# A nanobody against an AlpA family phage regulatory protein

An isoleucine on one helix of the target, a bacterial AlpA family phage regulatory protein, lay at the centre of this site, within reach of all three CDRs of the starting nanobody (VHH). All structures and binding outcomes here were computed, and none came from an assay.

Target sequence: MSELRLYRLADIIGDKKQGIKPIIPVGRSSWYRGVQDGRYPKPVMLTKATPAWRSDEIDALIEKVSQESAAQR

Starting nanobody: EVQLAESGGGLVEPGGSLRLSCAASGRISNLFVMGWGRQAPGKQRELVATIFRNGRERYVDSVKGRFTISRDNAKNTVYLQMNSLKPEDTAVYYCNALRQLRDGDLDASWGQGTQVTVSS

Computed backbone of the complex, before any changes:
């Protein structure tokens, strides 16, 4: 079921015009700030202007945040 | 602040089944992932099943085909159906929820845990 996919930005943060529900419901600016800051995974560039994100790296982000919370207890 | 209340743990024989429940309350509007982790004695907590806001489910390999995560949106409750239980599934099971904070920081909350023991 969980196959490697490439997500475009709209697949991650959602797009109300296209009816795409978010995976991580943050704004575009917050997403790219997180990428710059290393909080979110860096994109794979499909072309010079076309970023995409690996689904396994999105899954790893969820695991990392969850593990950091558990360790802080 | 998110409160998570787990229930449904217990003692079961190998091959048996249990259904865990977790009700979320409090500041739940920003939750985008719910799931289940487990921690056996002397081991690190591992995230075993996750359900995303868009309905995608994710499982670790050791539970695929045996565990099913589901969500009742009306009750803000997530369930873990655990079938074909094995002694190695023995652990405290914790409900997990992720939310976004200001400026896109992500935060995770965990419940207090419910013991699952699989033993003859």
């Amino acid at each position: 079921m969980s196959e490697l996919r490439l997500y475009r930005l709209a697949d991650i943060i959602g797009d109300k015009k296209q009816g795409i529900k978010p995976i991580i419901p943050v704004g575009r600016s917050s997403w790219y700030r997180g990428v710059q800051d290393g909080r979110y995974p860096k994109p794979v560039m499909l072309t010079k202007a076309t970023p995409a994100w690996r689904s396994d790296e999105i899954d790893a982000l969820i695991e990392k945040v969850s593990q950091e919370s558990a360790a802080q207890r | 602040e998110v409160q998570l209340a787990e229930s449904g743990g217990g003692l079961v024989e190998p091959g048996g089944s249990l259904r865990l429940s977790c009700a979320a309350s409090g500041r739940i509007s920003n939750l985008f992932v719910m799931g289940w982790g487990r921690q056996a004695p002397g081991k690190q907590r591992e995230l075993v099943a996750t359900i995303f806001r868009n309905g995608r489910e994710r499982y670790v390999d050791s539970v695929k085909g045996r565990f099913t995560i589901s969500r009742d949106n009306a009750k803000n409750t997530v369930y873990l159906q655990m079938n074909s239980l094995k002694p190695e599934d023995t652990a405290v099971y914790y409900c997990n929820a992720l939310r976004q904070l200001r400026d896109g920081d992500l935060d995770a909350s965990w419940g207090q845990g419910t013991q699952v023991t699989v033993s003859s």

Numbering is sequential along each chain and follows no antibody scheme. Each variant carried one or more swaps in the nanobody and was compared with the template, meaning the best design up to that point.

## The nonpolar surface around the central helix

The central isoleucine was target I62, flanked by L61 and V65 on its helix and by a nonpolar loop running from P22 to V26. Target D59 and E63 formed an acidic edge, while R33 and R39 offered positive charge on another side.

The first variant was F52I/N96I/Q100Y. In the template, F52 of CDR2 rested against target I23 and I62. In CDR3, N96 hydrogen-bonded to target S66 and Q100 lay against target V26. Predicted affinity following these swaps turned out about unchanged, and the template stayed. I52 kept only target I23 and I96 merely grazed S66, while Y100 covered P25 as well as V26. Binder F32 also lost target I62, and binder R58 lost its salt bridge to E63. Gains and losses may have cancelled, but the swaps could not be judged separately.

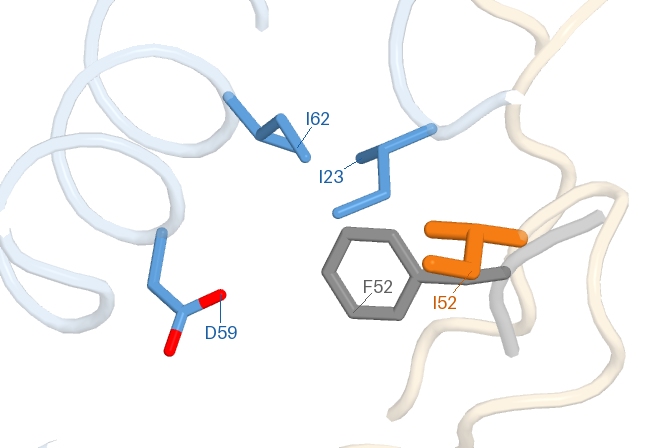
F52I beside target I23, D59 and I62, with the old side chain gray, the new one orange and target residues blue. The close-ups each come from a single predicted structure, whose polar contacts are dashed; only those that persist from model to model count as bonds in the text.

F32V shrank a CDR1 ring that spanned target I24, P25 and I62. For binding to the target, the swap was predicted to be detrimental, and it was dropped. V32 only brushed target I23, I24 and P25. Elsewhere, the hydrogen bond to target S66, the salt bridge to R33 and a packing contact with Y40 disappeared. Valine was probably too short to link the target's loop and helix.

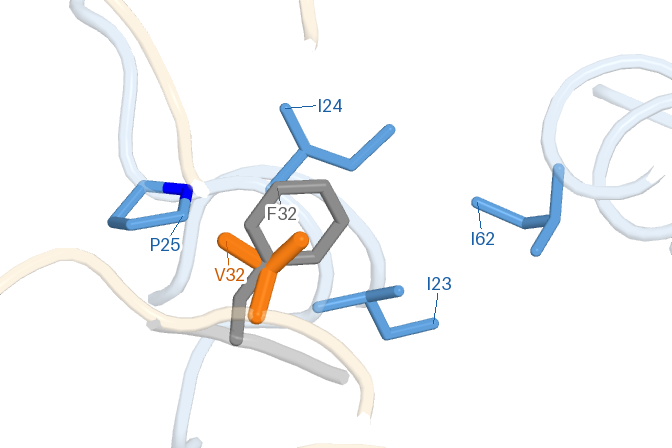
F32V with target I23, I24, P25 and I62.

V33Y enlarged the neighbouring CDR1 residue, which sat against target I62. Compared with the template, it was predicted to reduce affinity and was not kept. Y33 still touched I62, and binder D61 gained a hydrogen bond to the backbone of target M1. However, binder R58 lost target E63 and binder L98 lost target V65. The larger ring may have shifted the fit without finding any new partner of its own.

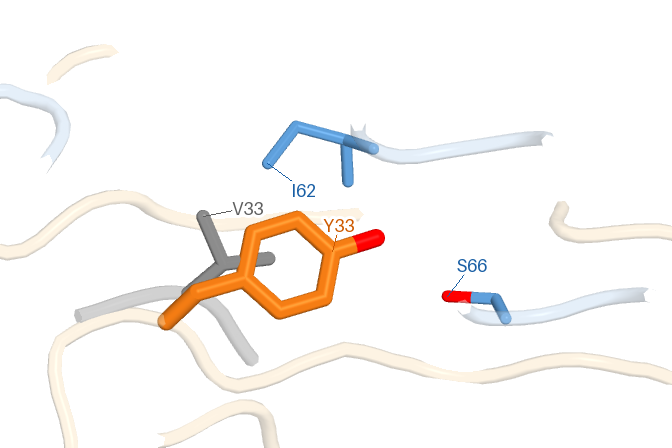
V33Y near target I62 and S66.

L106I altered a CDR3 leucine nestled among target Y40, L61 and V65. The change was modelled as neutral for binding, so leucine stayed. I106 held L61 and V65 but not Y40. Binder Q100 moved from target V26 to P25, binder F32 left I62, and binder D103 lost its salt bridge to R33. An aliphatic side chain of the same size apparently sufficed despite these shifts.

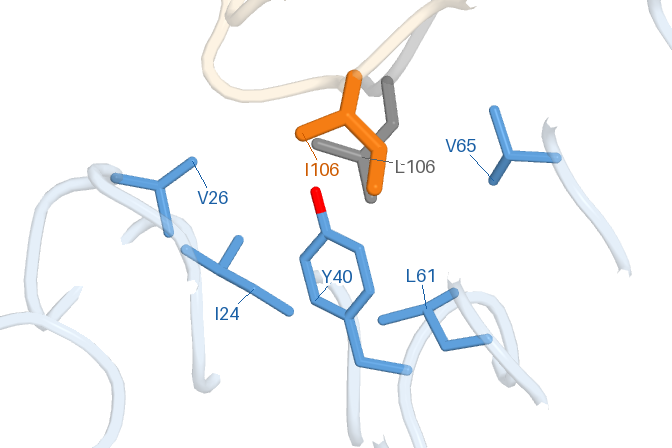
L106I with target I24, V26, Y40, L61 and V65.

## The acidic edge and the adjoining core

F52Y/R53D/R58T reworked CDR2. F52 had touched target I23 and I62, R53 had lain along P22 and P25, and R58 had formed salt bridges with D59 and E63. Computed affinity following these swaps turned out higher, and the variant became the template. Y52 preserved the ring's packing and added a hydrogen bond to target D59. D53 had only faint contact with target K21, as did T58 with D59. Tyrosine plausibly suited a spot where nonpolar surface met a carboxylate, although no swap could be credited alone. The salt bridges of R58 were evidently dispensable in this combination.

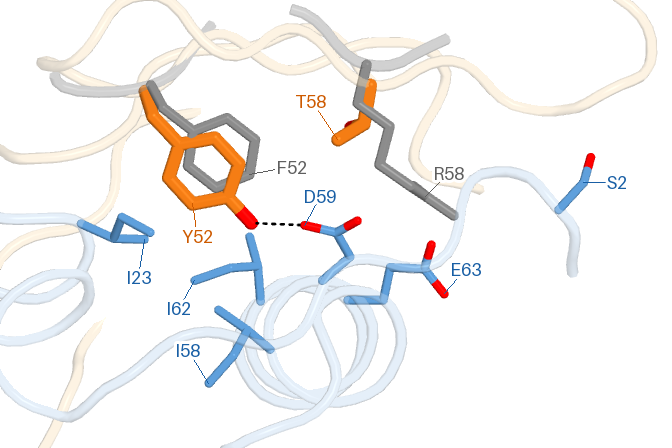
F52Y and R58T with target S2, I23, I58, D59, I62 and E63.

L98V shortened a CDR3 side chain that pressed against target I62 and V65. For binding, it was predicted to be beneficial, and it was carried forward. V98 just skimmed target I62 and S66, while binder A108 gained packing against S66. The smaller residue may have let CDR3 settle closer to the helix, though its own contacts did not explain the gain.

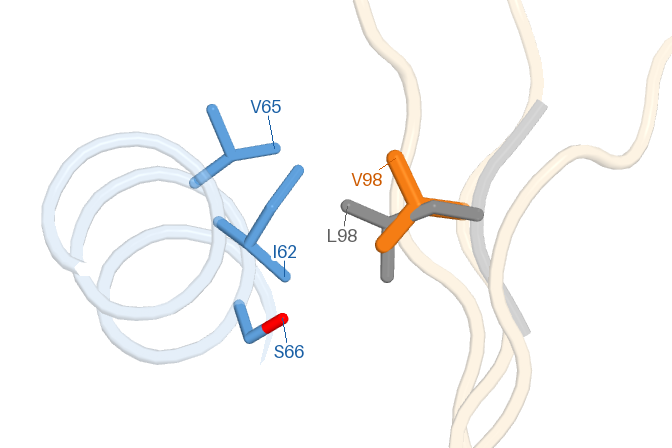
L98V facing target I62, V65 and S66.

F32Y added a hydroxyl to the ring lying across target I24, P25 and I62. Relative to the template, it was predicted to reduce affinity sharply, and phenylalanine was retained. Y32 kept only P25. Binder D103 lost its backbone hydrogen bond to target R39, and binder A108 lost its packing with S66. The nonpolar recess probably offered the hydroxyl neither room nor a partner, displacing the ring.

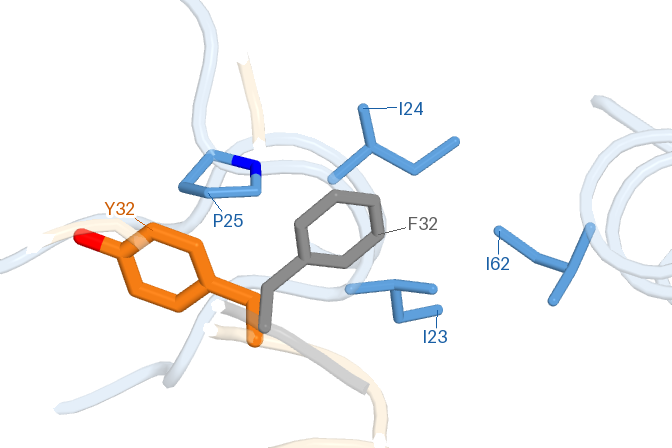
F32Y with target I23, I24, P25 and I62.

T58N replaced a CDR2 threonine that scarcely reached target D59. The change was computed to be neutral for binding and was not adopted. N58 lay against D59 and hydrogen-bonded to target S2. Polar contacts at this edge likely gained little over contacts with water.

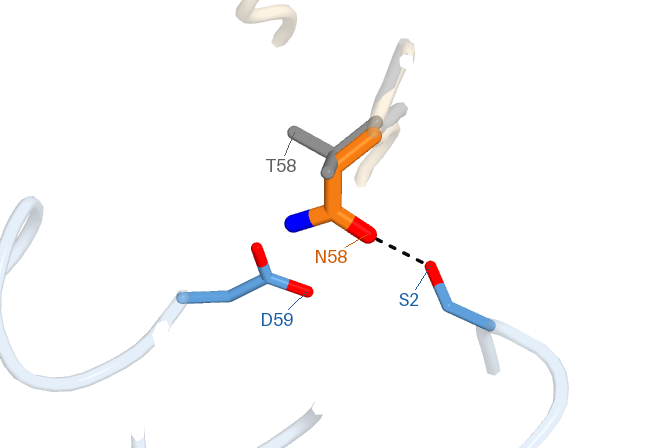
T58N beside target S2 and D59.

F32Y/Y52L/L106P touched all three CDRs. F32 had covered target I24, P25 and I62, Y52 had engaged I23, I62 and D59, and L106 had met Y40, L61 and V65. Predicted affinity following these swaps turned out far lower, and the template stood. The complex could not be modelled reliably, so no new contacts could be assigned. F32Y had been costly alone and might account for much of the loss, leaving the other swaps' shares unknown.

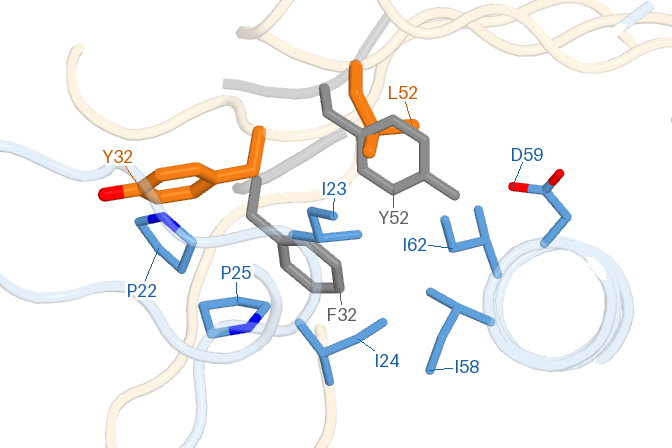
Y52L and F32Y with target P22, I23, I24, P25, I58, D59 and I62.

## CDR3 along the helix and loops

S109H changed a CDR3 serine at the fringe of target S69. For binding, it was predicted to be neutral, and serine stayed. H109 was similarly marginal to S69, although binder V98 picked up target V65. The position was probably too peripheral for the larger side chain to matter.

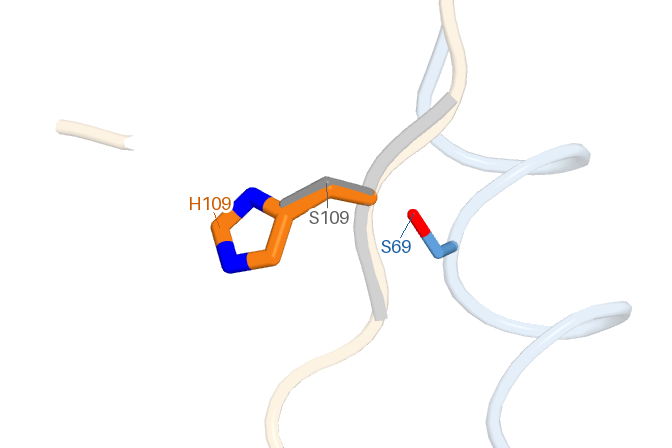
S109H next to target S69.

D103S removed a negative charge from CDR3. In this template, D103 lay against target R33, formed salt bridges with R33 and R39, and made a backbone hydrogen bond to R39. The swap was expected to reduce affinity compared with the template and was set aside. S103 retained only a glancing contact with R39. A short, neutral side chain presumably could not hold this stretch of CDR3 against the target's arginines.

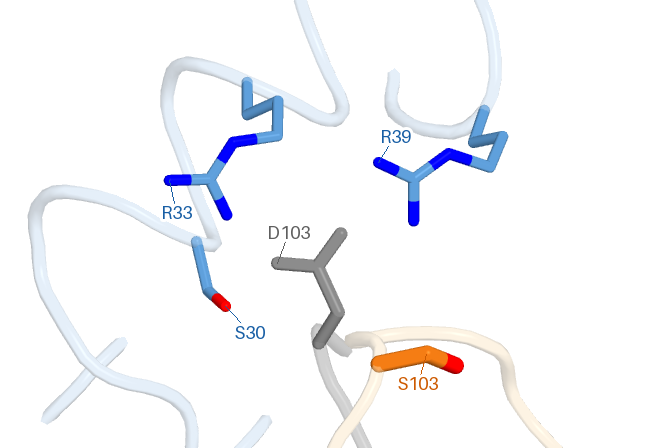
D103S with target S30, R33 and R39.

Y52K/L106M/D107W combined one CDR2 swap with two in CDR3. Y52 had contacted target I23, I62 and D59, L106 had contacted Y40, L61 and V65, and D107 had hardly reached V65. The change was predicted to hurt binding badly and was discarded. K52 touched only I62, forming no salt bridge with D59. M106 lost Y40, and W107 made little more use of V65 than aspartate had. Since L106I had lost Y40 without penalty, lysine on nonpolar surface or the bulky tryptophan seemed a likelier cause, but neither was tested alone.

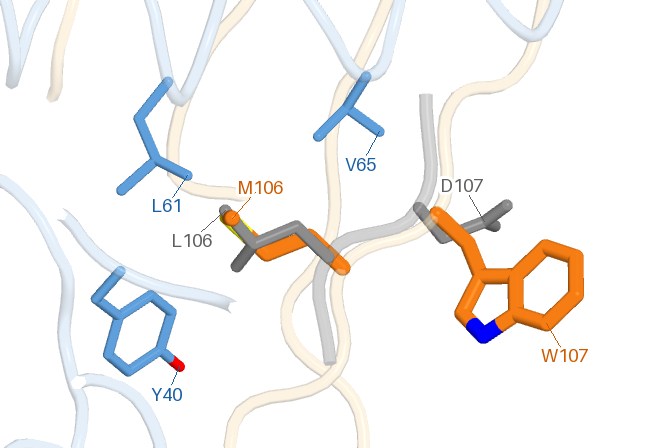
L106M and D107W with target Y40, L61 and V65.

Q100V replaced the polar CDR3 residue resting on target V26. Modelled affinity following the swap turned out higher, and valine entered the template. V100 covered both P25 and V26. A compact hydrocarbon side chain probably matched this loop better than a flexible amide. Y100 had reached the same residues earlier, but its companion swaps obscured its effect.

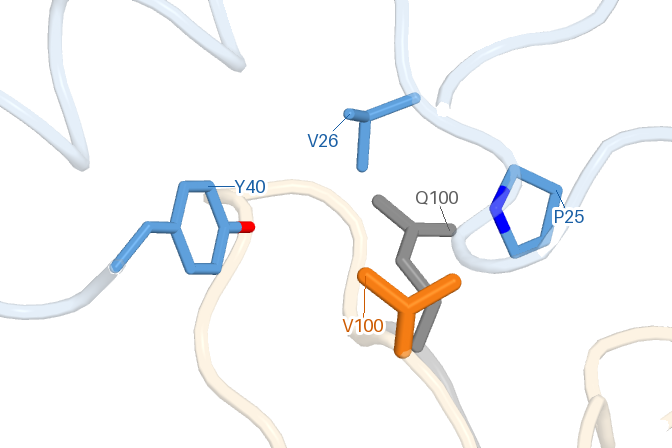
Q100V with target P25, V26 and Y40.

## CDR2 and the target's loops

R56N changed a CDR2 arginine that formed a salt bridge with target D59. For binding, the swap was computed to be neutral, and arginine remained. N56 hydrogen-bonded to target Y7 instead. One polar contact at the rim apparently substituted for another.

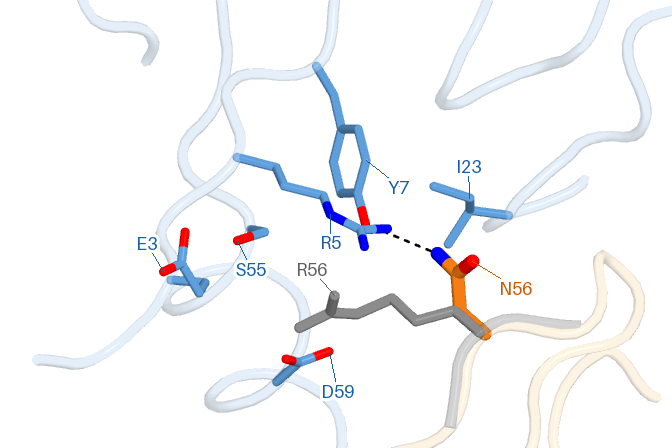
R56N among target E3, R5, Y7, I23, S55 and D59.

In F32L/G104P/L106W, the outgoing F32 had spanned target I24, P25 and I62, G104 had made a backbone hydrogen bond to Y40, and L106 had sat among Y40, L61 and V65. Compared with the template, the variant was predicted to reduce affinity greatly and was not kept. L32 reached only P25. P104 leaned on target R39 but lost the bond to Y40, plausibly because proline has no backbone NH. W106 added target I24 and I62 and a hydrogen bond to Y40. Binder D103 gained target S30 but lost its backbone bond to R39, and binder V100 lost V26. Tryptophan's broader contacts did not rescue the combination, though the individual costs were unresolved.

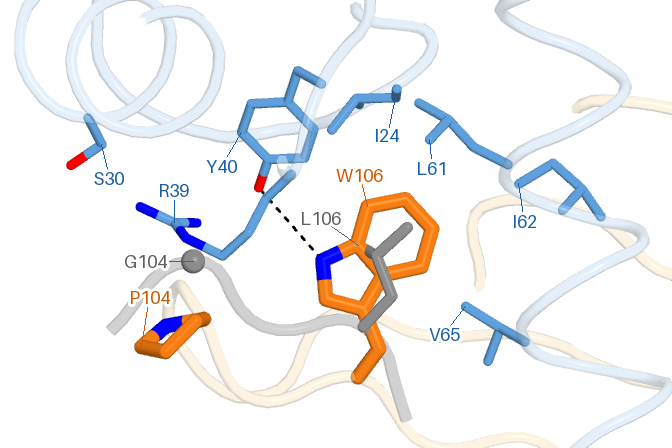
L106W and G104P with target I24, S30, R39, Y40, L61, I62 and V65.

Y52F/R56Y/V100S altered Y52, which touched target I23 and I62 and hydrogen-bonded to D59, R56, which paired with D59, and V100, which covered P25 and V26. The change was predicted to hurt binding, and the template was retained. F52 kept the packing but lost the hydrogen bond, while Y56 lay against D59 and made its own. S100 touched P25 and bonded to its backbone but gave up V26. Binder L106 gained target I24, and binder D103 again lost its backbone bond to R39. The missing hydroxyl at 52 and the polar residue at 100 were both plausible contributors.

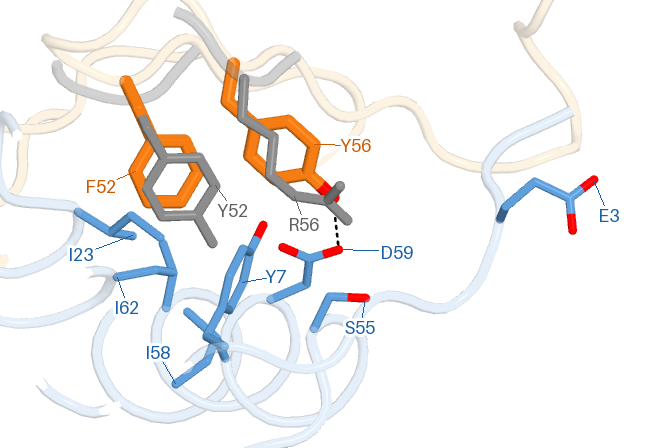
Y52F and R56Y with target E3, Y7, I23, S55, I58, D59 and I62.

## The interface as a whole

The best design carried F52Y/R53D/R58T/L98V/Q100V. It had a confidently modelled interface and was predicted to bind far better than the starting nanobody.

Final nanobody: EVQLAESGGGLVEPGGSLRLSCAASGRISNLFVMGWGRQAPGKQRELVATIYDNGRETYVDSVKGRFTISRDNAKNTVYLQMNSLKPEDTAVYYCNAVRVLRDGDLDASWGQGTQVTVSS

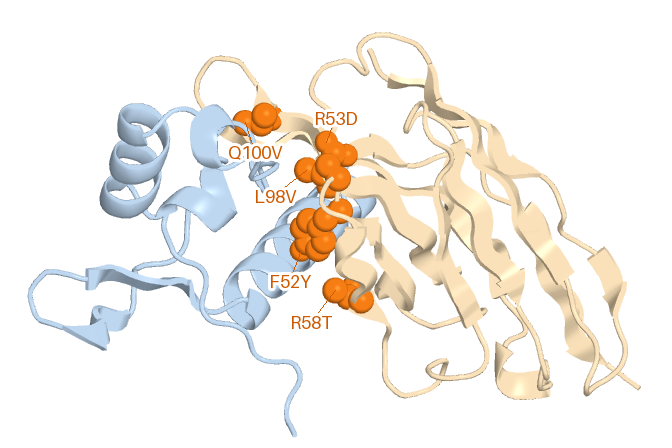
The final complex, with the target pale blue, the binder pale orange and side chains that differ from the start shown as orange spheres.

The predictions favored well-fitted nonpolar side chains over target I62 and the I23 to V26 loop. That meant phenylalanine at binder position 32, valine at 33, 98 and 100, and leucine or isoleucine at 106, against target L61 and V65. Tyrosine at 52, adopted alongside other swaps, combined packing with a hydrogen bond to target D59.

Around that core, they favored aspartate at binder 103, although its salt bridges varied between models and only its backbone bond to target R39 remained in the final one. Binder G104 bonded to target Y40, binder D105 paired with R39, and binder N96, A108 and W110 lined the helix around S66 and S69. These contacts were not tested in isolation. Binder positions 56, 58 and 109 tolerated other polar residues.

The predictions argued against shrinking or hydroxylating F32, enlarging V33 to tyrosine and replacing D103 with serine. Proline at 104 or 106 and lysine at 52 appeared only in strongly disfavored combinations, so they remained suspect. Overall, the models favored a close fit in the nonpolar centre over extra bulk or extra polar contacts at the rim.